Side-chain replacements in a minibinder against a bacterial DUF3806 domain-containing protein

Target sequence: MKVQETPPDQKRLDLIQAVIVDAASLLDVDLKRDSPQAIMQKVNDAVVDLVFERPSPVSEDENPHLVLGALWGAQMARQFHWYWADVVIDEEFKEVAMISPNQEMIIFPFSFTAACIDKQCICTILLAFNMLLENDRIGEISPGTYENIMLMVHHIVPPYELE

Starting minibinder: MDEIFKRIDKMSLDELIAFLEELAEGLPSWLRDFVQQFLKYVEEKAEELKEDPEDGDEAYEEFVEKHEKYLRKLAKRLALYLEGKYPN

The predicted pose of the binder on its target:
Amino acid sequence: MKVQETPPDQKRLDLIQAVIVDAASLLDVDLKRDSPQAIMQKVNDAVVDLVFERPSPVSEDENPHLVLGALWGAQMARQFHWYWADVVIDEEFKEVAMISPNQEMIIFPFSFTAACIDKQCICTILLAFNMLLENDRIGEISPGTYENIMLMVHHIVPPYELE
Amino acid sequence: MDEIFKRIDKMSLDELIAFLEELAEGLPSWLRDFVQQFLKYVEEKAEELKEDPEDGDEAYEEFVEKHEKYLRKLAKRLALYLEGKYPN
Repeated sequence: MKVQETPPDQKRLDLIQAVIVDAASLLDVDLKRDSPQAIMQKVNDAVVDLVFERPSPVSEDENPHLVLGALWGAQMARQFHWYWADVVIDEEFKEVAMISPNQEMIIFPFSFTAACIDKQCICTILLAFNMLLENDRIGEISPGTYENIMLMVHHIVPPYELE
Repeated sequence: MDEIFKRIDKMSLDELIAFLEELAEGLPSWLRDFVQQFLKYVEEKAEELKEDPEDGDEAYEEFVEKHEKYLRKLAKRLALYLEGKYPN
């Protein structure tokens, strides 16, 4: 995977922040007082509720992948000092990403959350967050490799393949 | 390790769930919680499909086949995790 990043402009950062504030209201979380792990529990539970077609704090009419993905990215920034970036993958696919310092690791919070809601994969959002929080193995990744941590979880839990 | 993998390959869905619940007792809480939540989903969905008279047999059998395959993989991964080994 070839990753070419640019910083998002201030207009995009402002939009993401507005979505984060809206997400906090919808999930009834305090962005300053609640721990990142506690907020991530609520993000994960909301995705799981949507997957199982249970009542969720974020309805399908509220663009749940944007709401929950933005809040997830915000907790990656708070807990691990990751940063938002616009990326082009393999010179072709444009994505919004959260990237670790030294470009060791990457996630795609909007597209991965959408994939979970569409039942294209199992919701491992909280598992991946906790893997980073509790696991020292992350320090073995070479800088600039952009390792997708949502693929790294498959060393512990197999992918939930549809085919 | 080869012996336990051969055992896992012969387990039914119910046996896999019970085995994974036992394995989960040895996991750190953050991983155990994920496993237990997923096993609860599999149990509840399998029971729902078994009791549905309109689509029950084919849908149930398809669900069981897919989830036996997945749970065998999960059981093998967690067994390796508990021994401190991670397959690539």

Every structure and every effect on binding described here comes from computation, not experiment.

Design 1. H67→L + R77→I leaves the binder's predicted hold on the target looser than at the start. Binder H67 touches and hydrogen-bonds to target Y160, whereas leucine finds no lasting partner. Isoleucine at 77 still meets target I156 and P158 but loses arginine's hydrogen bond to the H154 backbone. Either loss could matter, and the starting sequence remains our working design.

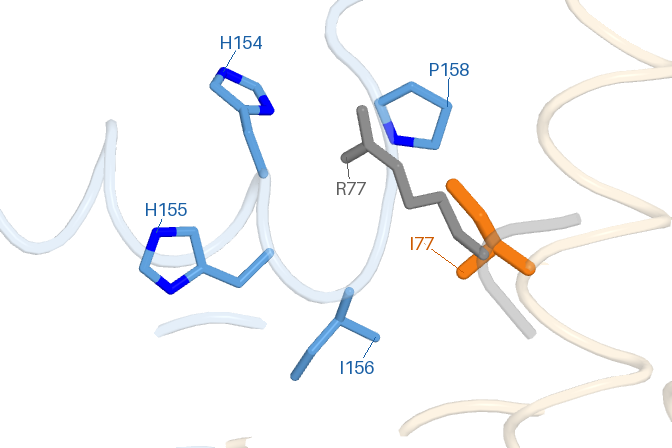
R77→I, with the old side chain gray, the new one orange, and target H154, H155, I156 and P158 blue. The close-ups each come from a single predicted structure, whose polar contacts are dashed; the text counts only contacts that most of the models share.

Design 2. With L31→Y + K45→R, predicted binding improves. Tyrosine keeps leucine's contact with target I156 and adds a hydrogen bond to its backbone. Where lysine has no stable partner, arginine lies against target F52, hydrogen-bonds to its backbone and forms a salt bridge with E53. We cannot divide the credit, and both replacements enter the working design.

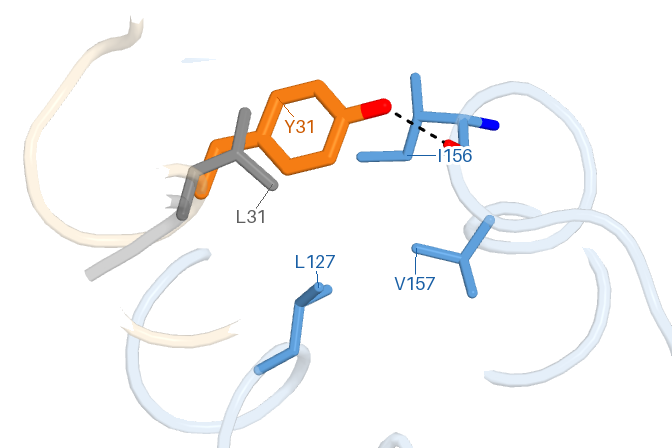
L31→Y beside target L127, I156 and V157.

Design 3. The E44→K variant's predicted affinity seems lower than the working design's. Glutamate forms a salt bridge with target R54, while lysine, positive like that arginine, makes no lasting contact. The lost charge pairing is the likely cost, so binder E44 stays.

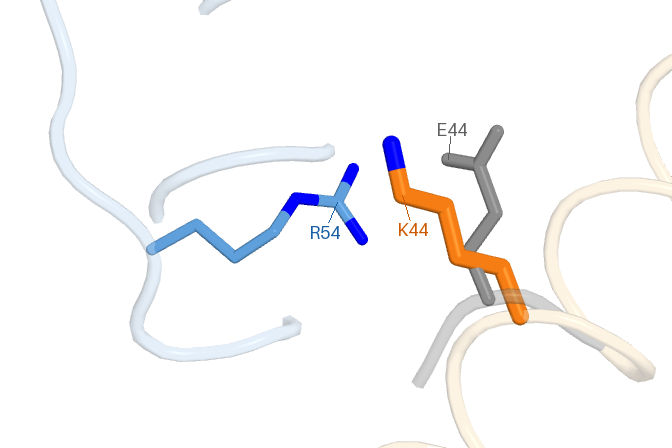
E44→K near target R54.

Design 4. Y31→G leaves the modelled hold far looser. The variant cannot be placed reliably on the target, so we have no new contacts to read. Glycine presumably forfeits both the ring's packing against target I156 and the hydrogen bond, and it may also destabilize the binder's third helix.

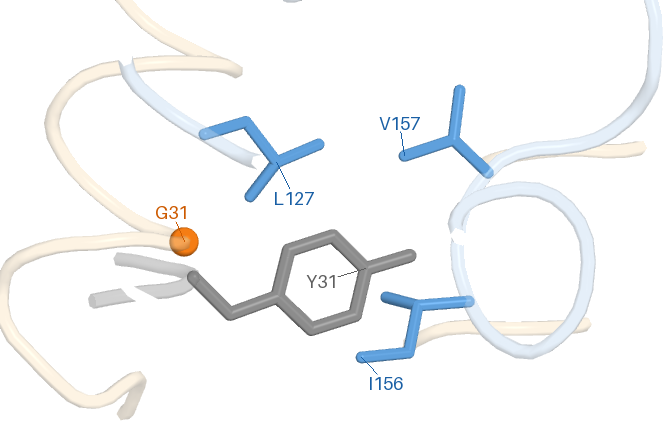
Y31→G with target L127, I156 and V157.

Design 5. With R77→Y, computed binding improves. In the fourth helix, arginine hydrogen-bonds to the backbone of target H154 and H155. Tyrosine gives up those bonds and lies along target I156, V157 and P158, while binder Y31 and L74 also gain contact with V157. A broad ring appears to suit this nonpolar stretch, and Y77 joins the working design.

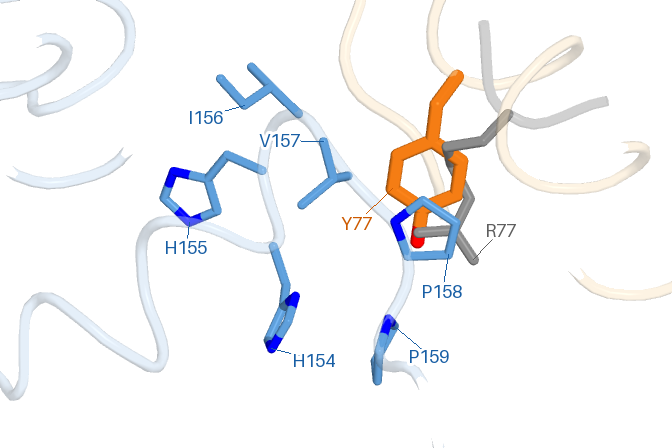
R77→Y along the target stretch from H154 to P159.

Design 6. For K73→A + Y81→F, predicted affinity appears higher than the working design's. Alanine touches target P158, as lysine does. Phenylalanine retains contact with target R137 but loses D136, I156 and tyrosine's hydrogen bonds. Elsewhere, binder S29 and W30 gain hydrogen bonds to target E134 and D136, respectively, which may compensate. Neither replacement is tested alone, and we carry both forward.

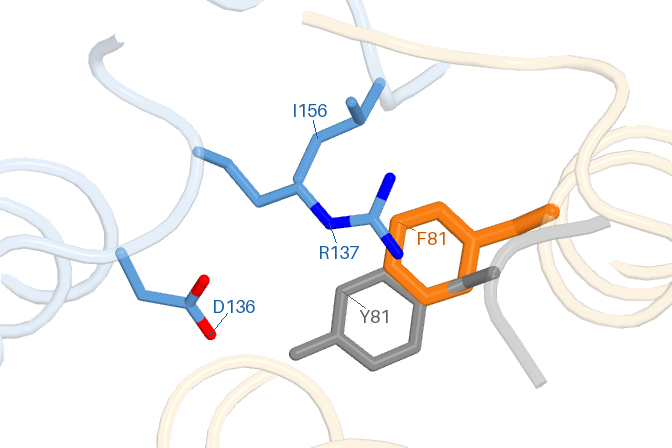
Y81→F beside target D136, R137 and I156.

Design 7. R45→K + K69→R leaves the expected hold looser. Binder R45 rests against target F52 and R54 and hydrogen-bonds to the backbone of F52 and E53. Lysine keeps the charge but none of these contacts, and the new R69 only grazes target L162. The loss at 45 is the likelier cause, though the pair cannot settle that.

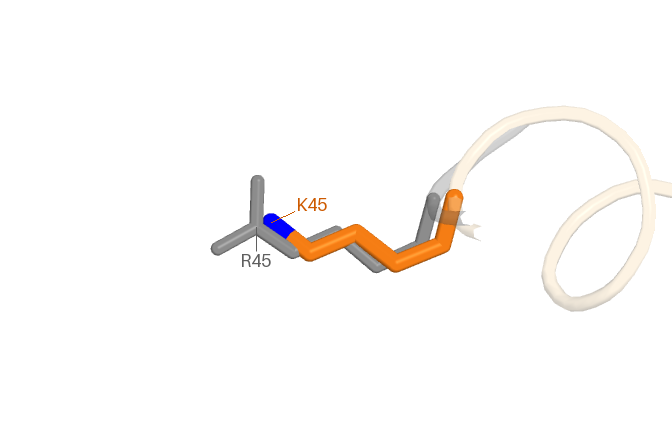
R45→K, with the old binder laid onto the new pose and no target residue close enough to draw.

Design 8. With Y31→W + Y77→N, predicted binding weakens sharply. Tryptophan touches target L127, I156 and V157 but lacks tyrosine's hydrogen bond. Asparagine bonds to the backbone of target H155 and I156 while letting go of V157 and P158. The new contacts apparently fail to make up for the old, but either replacement could be responsible.

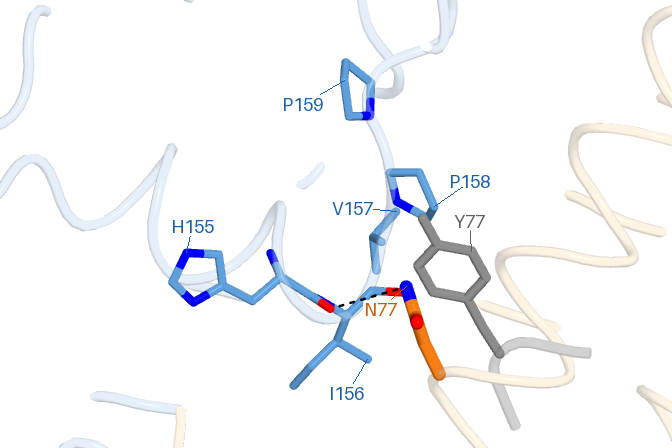
Y77→N along the target stretch from H155 to P159.

Design 9. The R45→N variant's computed affinity looks far lower than the working design's. Asparagine still touches target F52, but the contact with R54 and the hydrogen bonds to that loop's backbone disappear. This single replacement suggests that arginine's reach and its hydrogen-bonding guanidinium group matter together, since lysine's length and charge do not reproduce those contacts either.

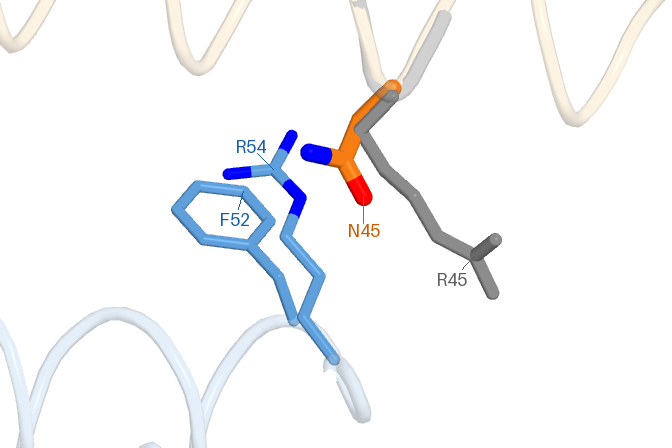
R45→N near target F52 and R54, with the old binder laid onto the new pose.

Design 10. Y70→K leaves the predicted hold much looser. Binder Y70 nestles against target I122, P158, P159 and Y160 and hydrogen-bonds to the P158 backbone. No dependable bound arrangement emerges with lysine. A flexible, charged chain is probably a poor substitute for a ring on this largely nonpolar patch.

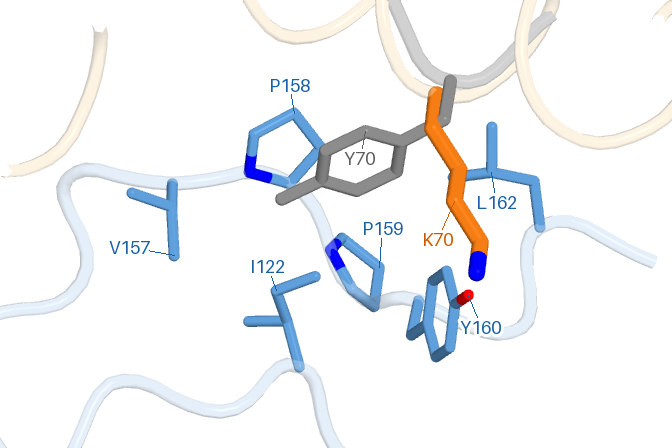
Y70→K, laid onto the earlier design's pose, near target I122, P158, P159 and Y160.

Design 11. With W30→Y + K66→R, modelled binding holds about steady. Tyrosine keeps tryptophan's contacts with target N130, M131 and E134, loses D136, R137 and I156, and gains L127 and a backbone hydrogen bond with E134. Binder position 66 trades target Y160 for a glancing contact with E163. The changes may balance, and the working design stays as it is.

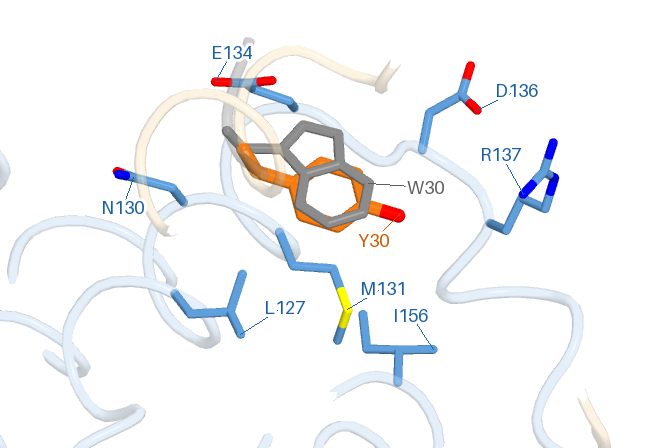
W30→Y among target L127, N130, M131, E134 and D136.

Design 12. For Y31→L + Q37→E, expected affinity seems lower than the working design's. Leucine stays against target I156 but its side chain cannot hydrogen-bond to the backbone there. Glutamate loses glutamine's hydrogen bond to target Q41. Either missing bond could explain the decline.

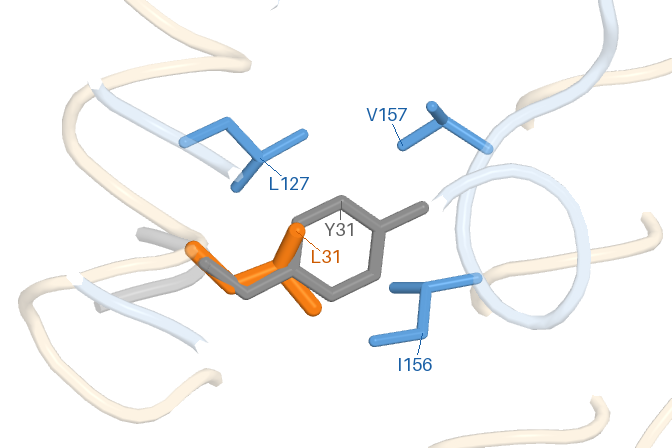
Y31→L beside target L127, I156 and V157.

Design 13. K69→E + A73→W leaves the computed hold far looser. In the working design, K69 has no regular target partner and A73 sits against target P158. The variant has no trustworthy placement, so contacts cannot explain the result. Tryptophan may crowd the proline, although the charge reversal could also contribute.

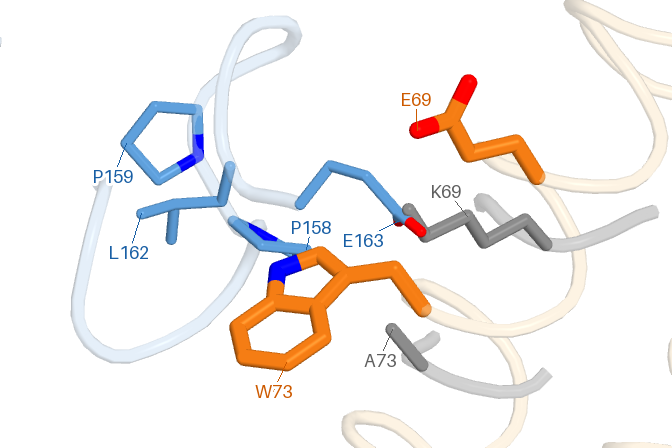
K69→E + A73→W near target P158, P159, L162 and E163.

Design 14. With D33→N + A59→K, predicted binding is essentially unchanged. Binder position 33 makes no sustained contact before or after. Lysine at 59, unlike alanine, reaches target E53 and forms a salt bridge, perhaps one too exposed to water to add much. Neither replacement is kept.

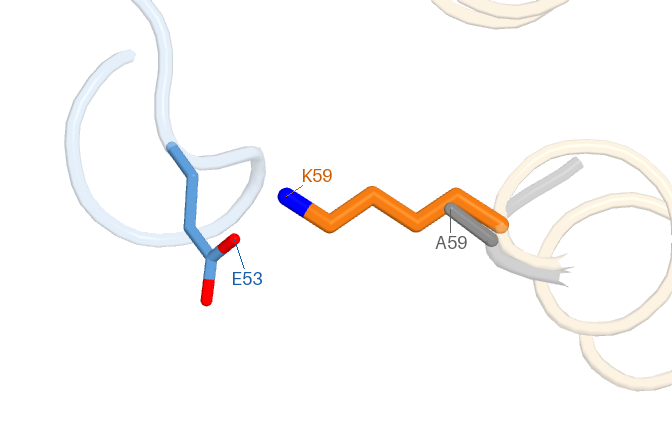
A59→K near target E53.

Design 15. The W30→Y + Y70→F variant's modelled affinity appears about the same as the working design's. Tyrosine at 30 covers much of tryptophan's patch and likewise hydrogen-bonds to target D136. Phenylalanine at 70 preserves the packing against target I122 and P158 through Y160 without the hydrogen bond, suggesting that the ring matters more than the hydroxyl. We keep the working design.

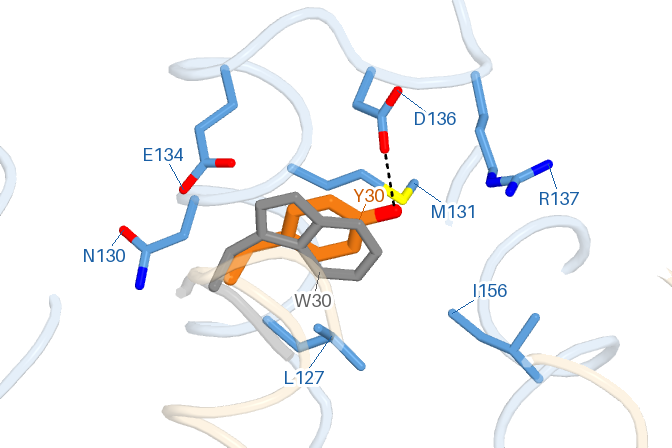
W30→Y with target N130, M131, E134, D136 and R137.

Design 16. H67→M leaves the predicted hold looser. Histidine touches target F52 and hydrogen-bonds to Y160, whereas methionine merely rests against Y160. Leucine also loses this bond in design 1, so a polar ring linking the two target residues seems preferable to a purely hydrophobic chain.

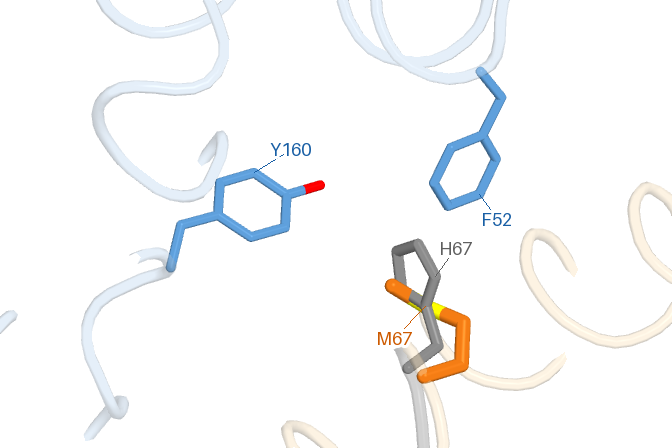
H67→M with target F52 and Y160.

Design 17. With Y31→H, computed binding weakens. Histidine remains against target I156, but the hydrogen bond to its backbone is gone, as are those from binder S29 and W30 to the target. A ring alone seems insufficient here, probably because it takes tyrosine's projecting hydroxyl to reach that backbone.

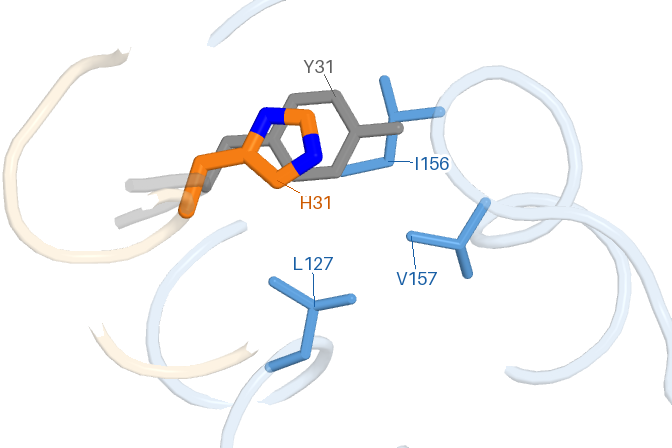
Y31→H beside target L127, I156 and V157.

The best overall is design 6, which carries L31→Y + K45→R + K73→A + R77→Y + Y81→F. It is predicted to bind far better than the start, and its interface is modelled with confidence.

Final sequence: MDEIFKRIDKMSLDELIAFLEELAEGLPSWYRDFVQQFLKYVEERAEELKEDPEDGDEAYEEFVEKHEKYLRALAKYLALFLEGKYPN

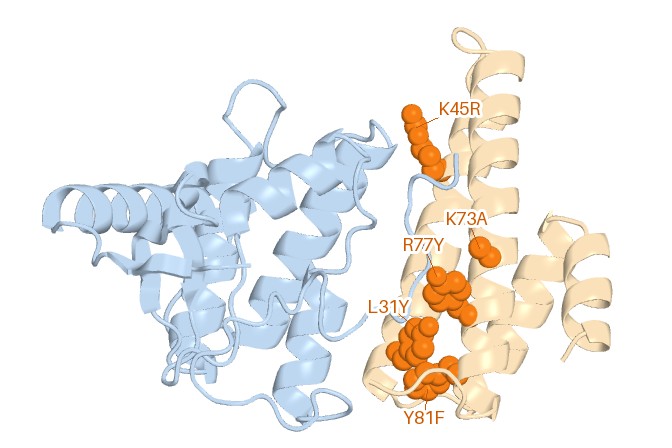
The final complex, with the target pale blue, the binder pale orange, and side chains that differ from the start as orange spheres.

So what does this target want from a binder? The predictions favor aromatic side chains along its loop from I156 to Y160. At binder position 31 they favor tyrosine, which both packs and reaches the target backbone. At 77 tyrosine does better than arginine, and at 70 either tyrosine or phenylalanine appears to serve. Around target F52, they favor binder R45 for its backbone hydrogen bonds, H67 for its link to target Y160, and glutamate at 44 near target R54.

Binder position 30 appears to accept tryptophan or tyrosine against target N130, M131 and E134. Alanine at 73 and phenylalanine at 81 are favored as a pair. The predictions argue against glycine or histidine at 31, lysine at 44 or 70, asparagine at 45 and methionine at 67. Less certainly, because they come only in pairs, they also discourage lysine at 45, tryptophan at 73, and isoleucine or asparagine at 77.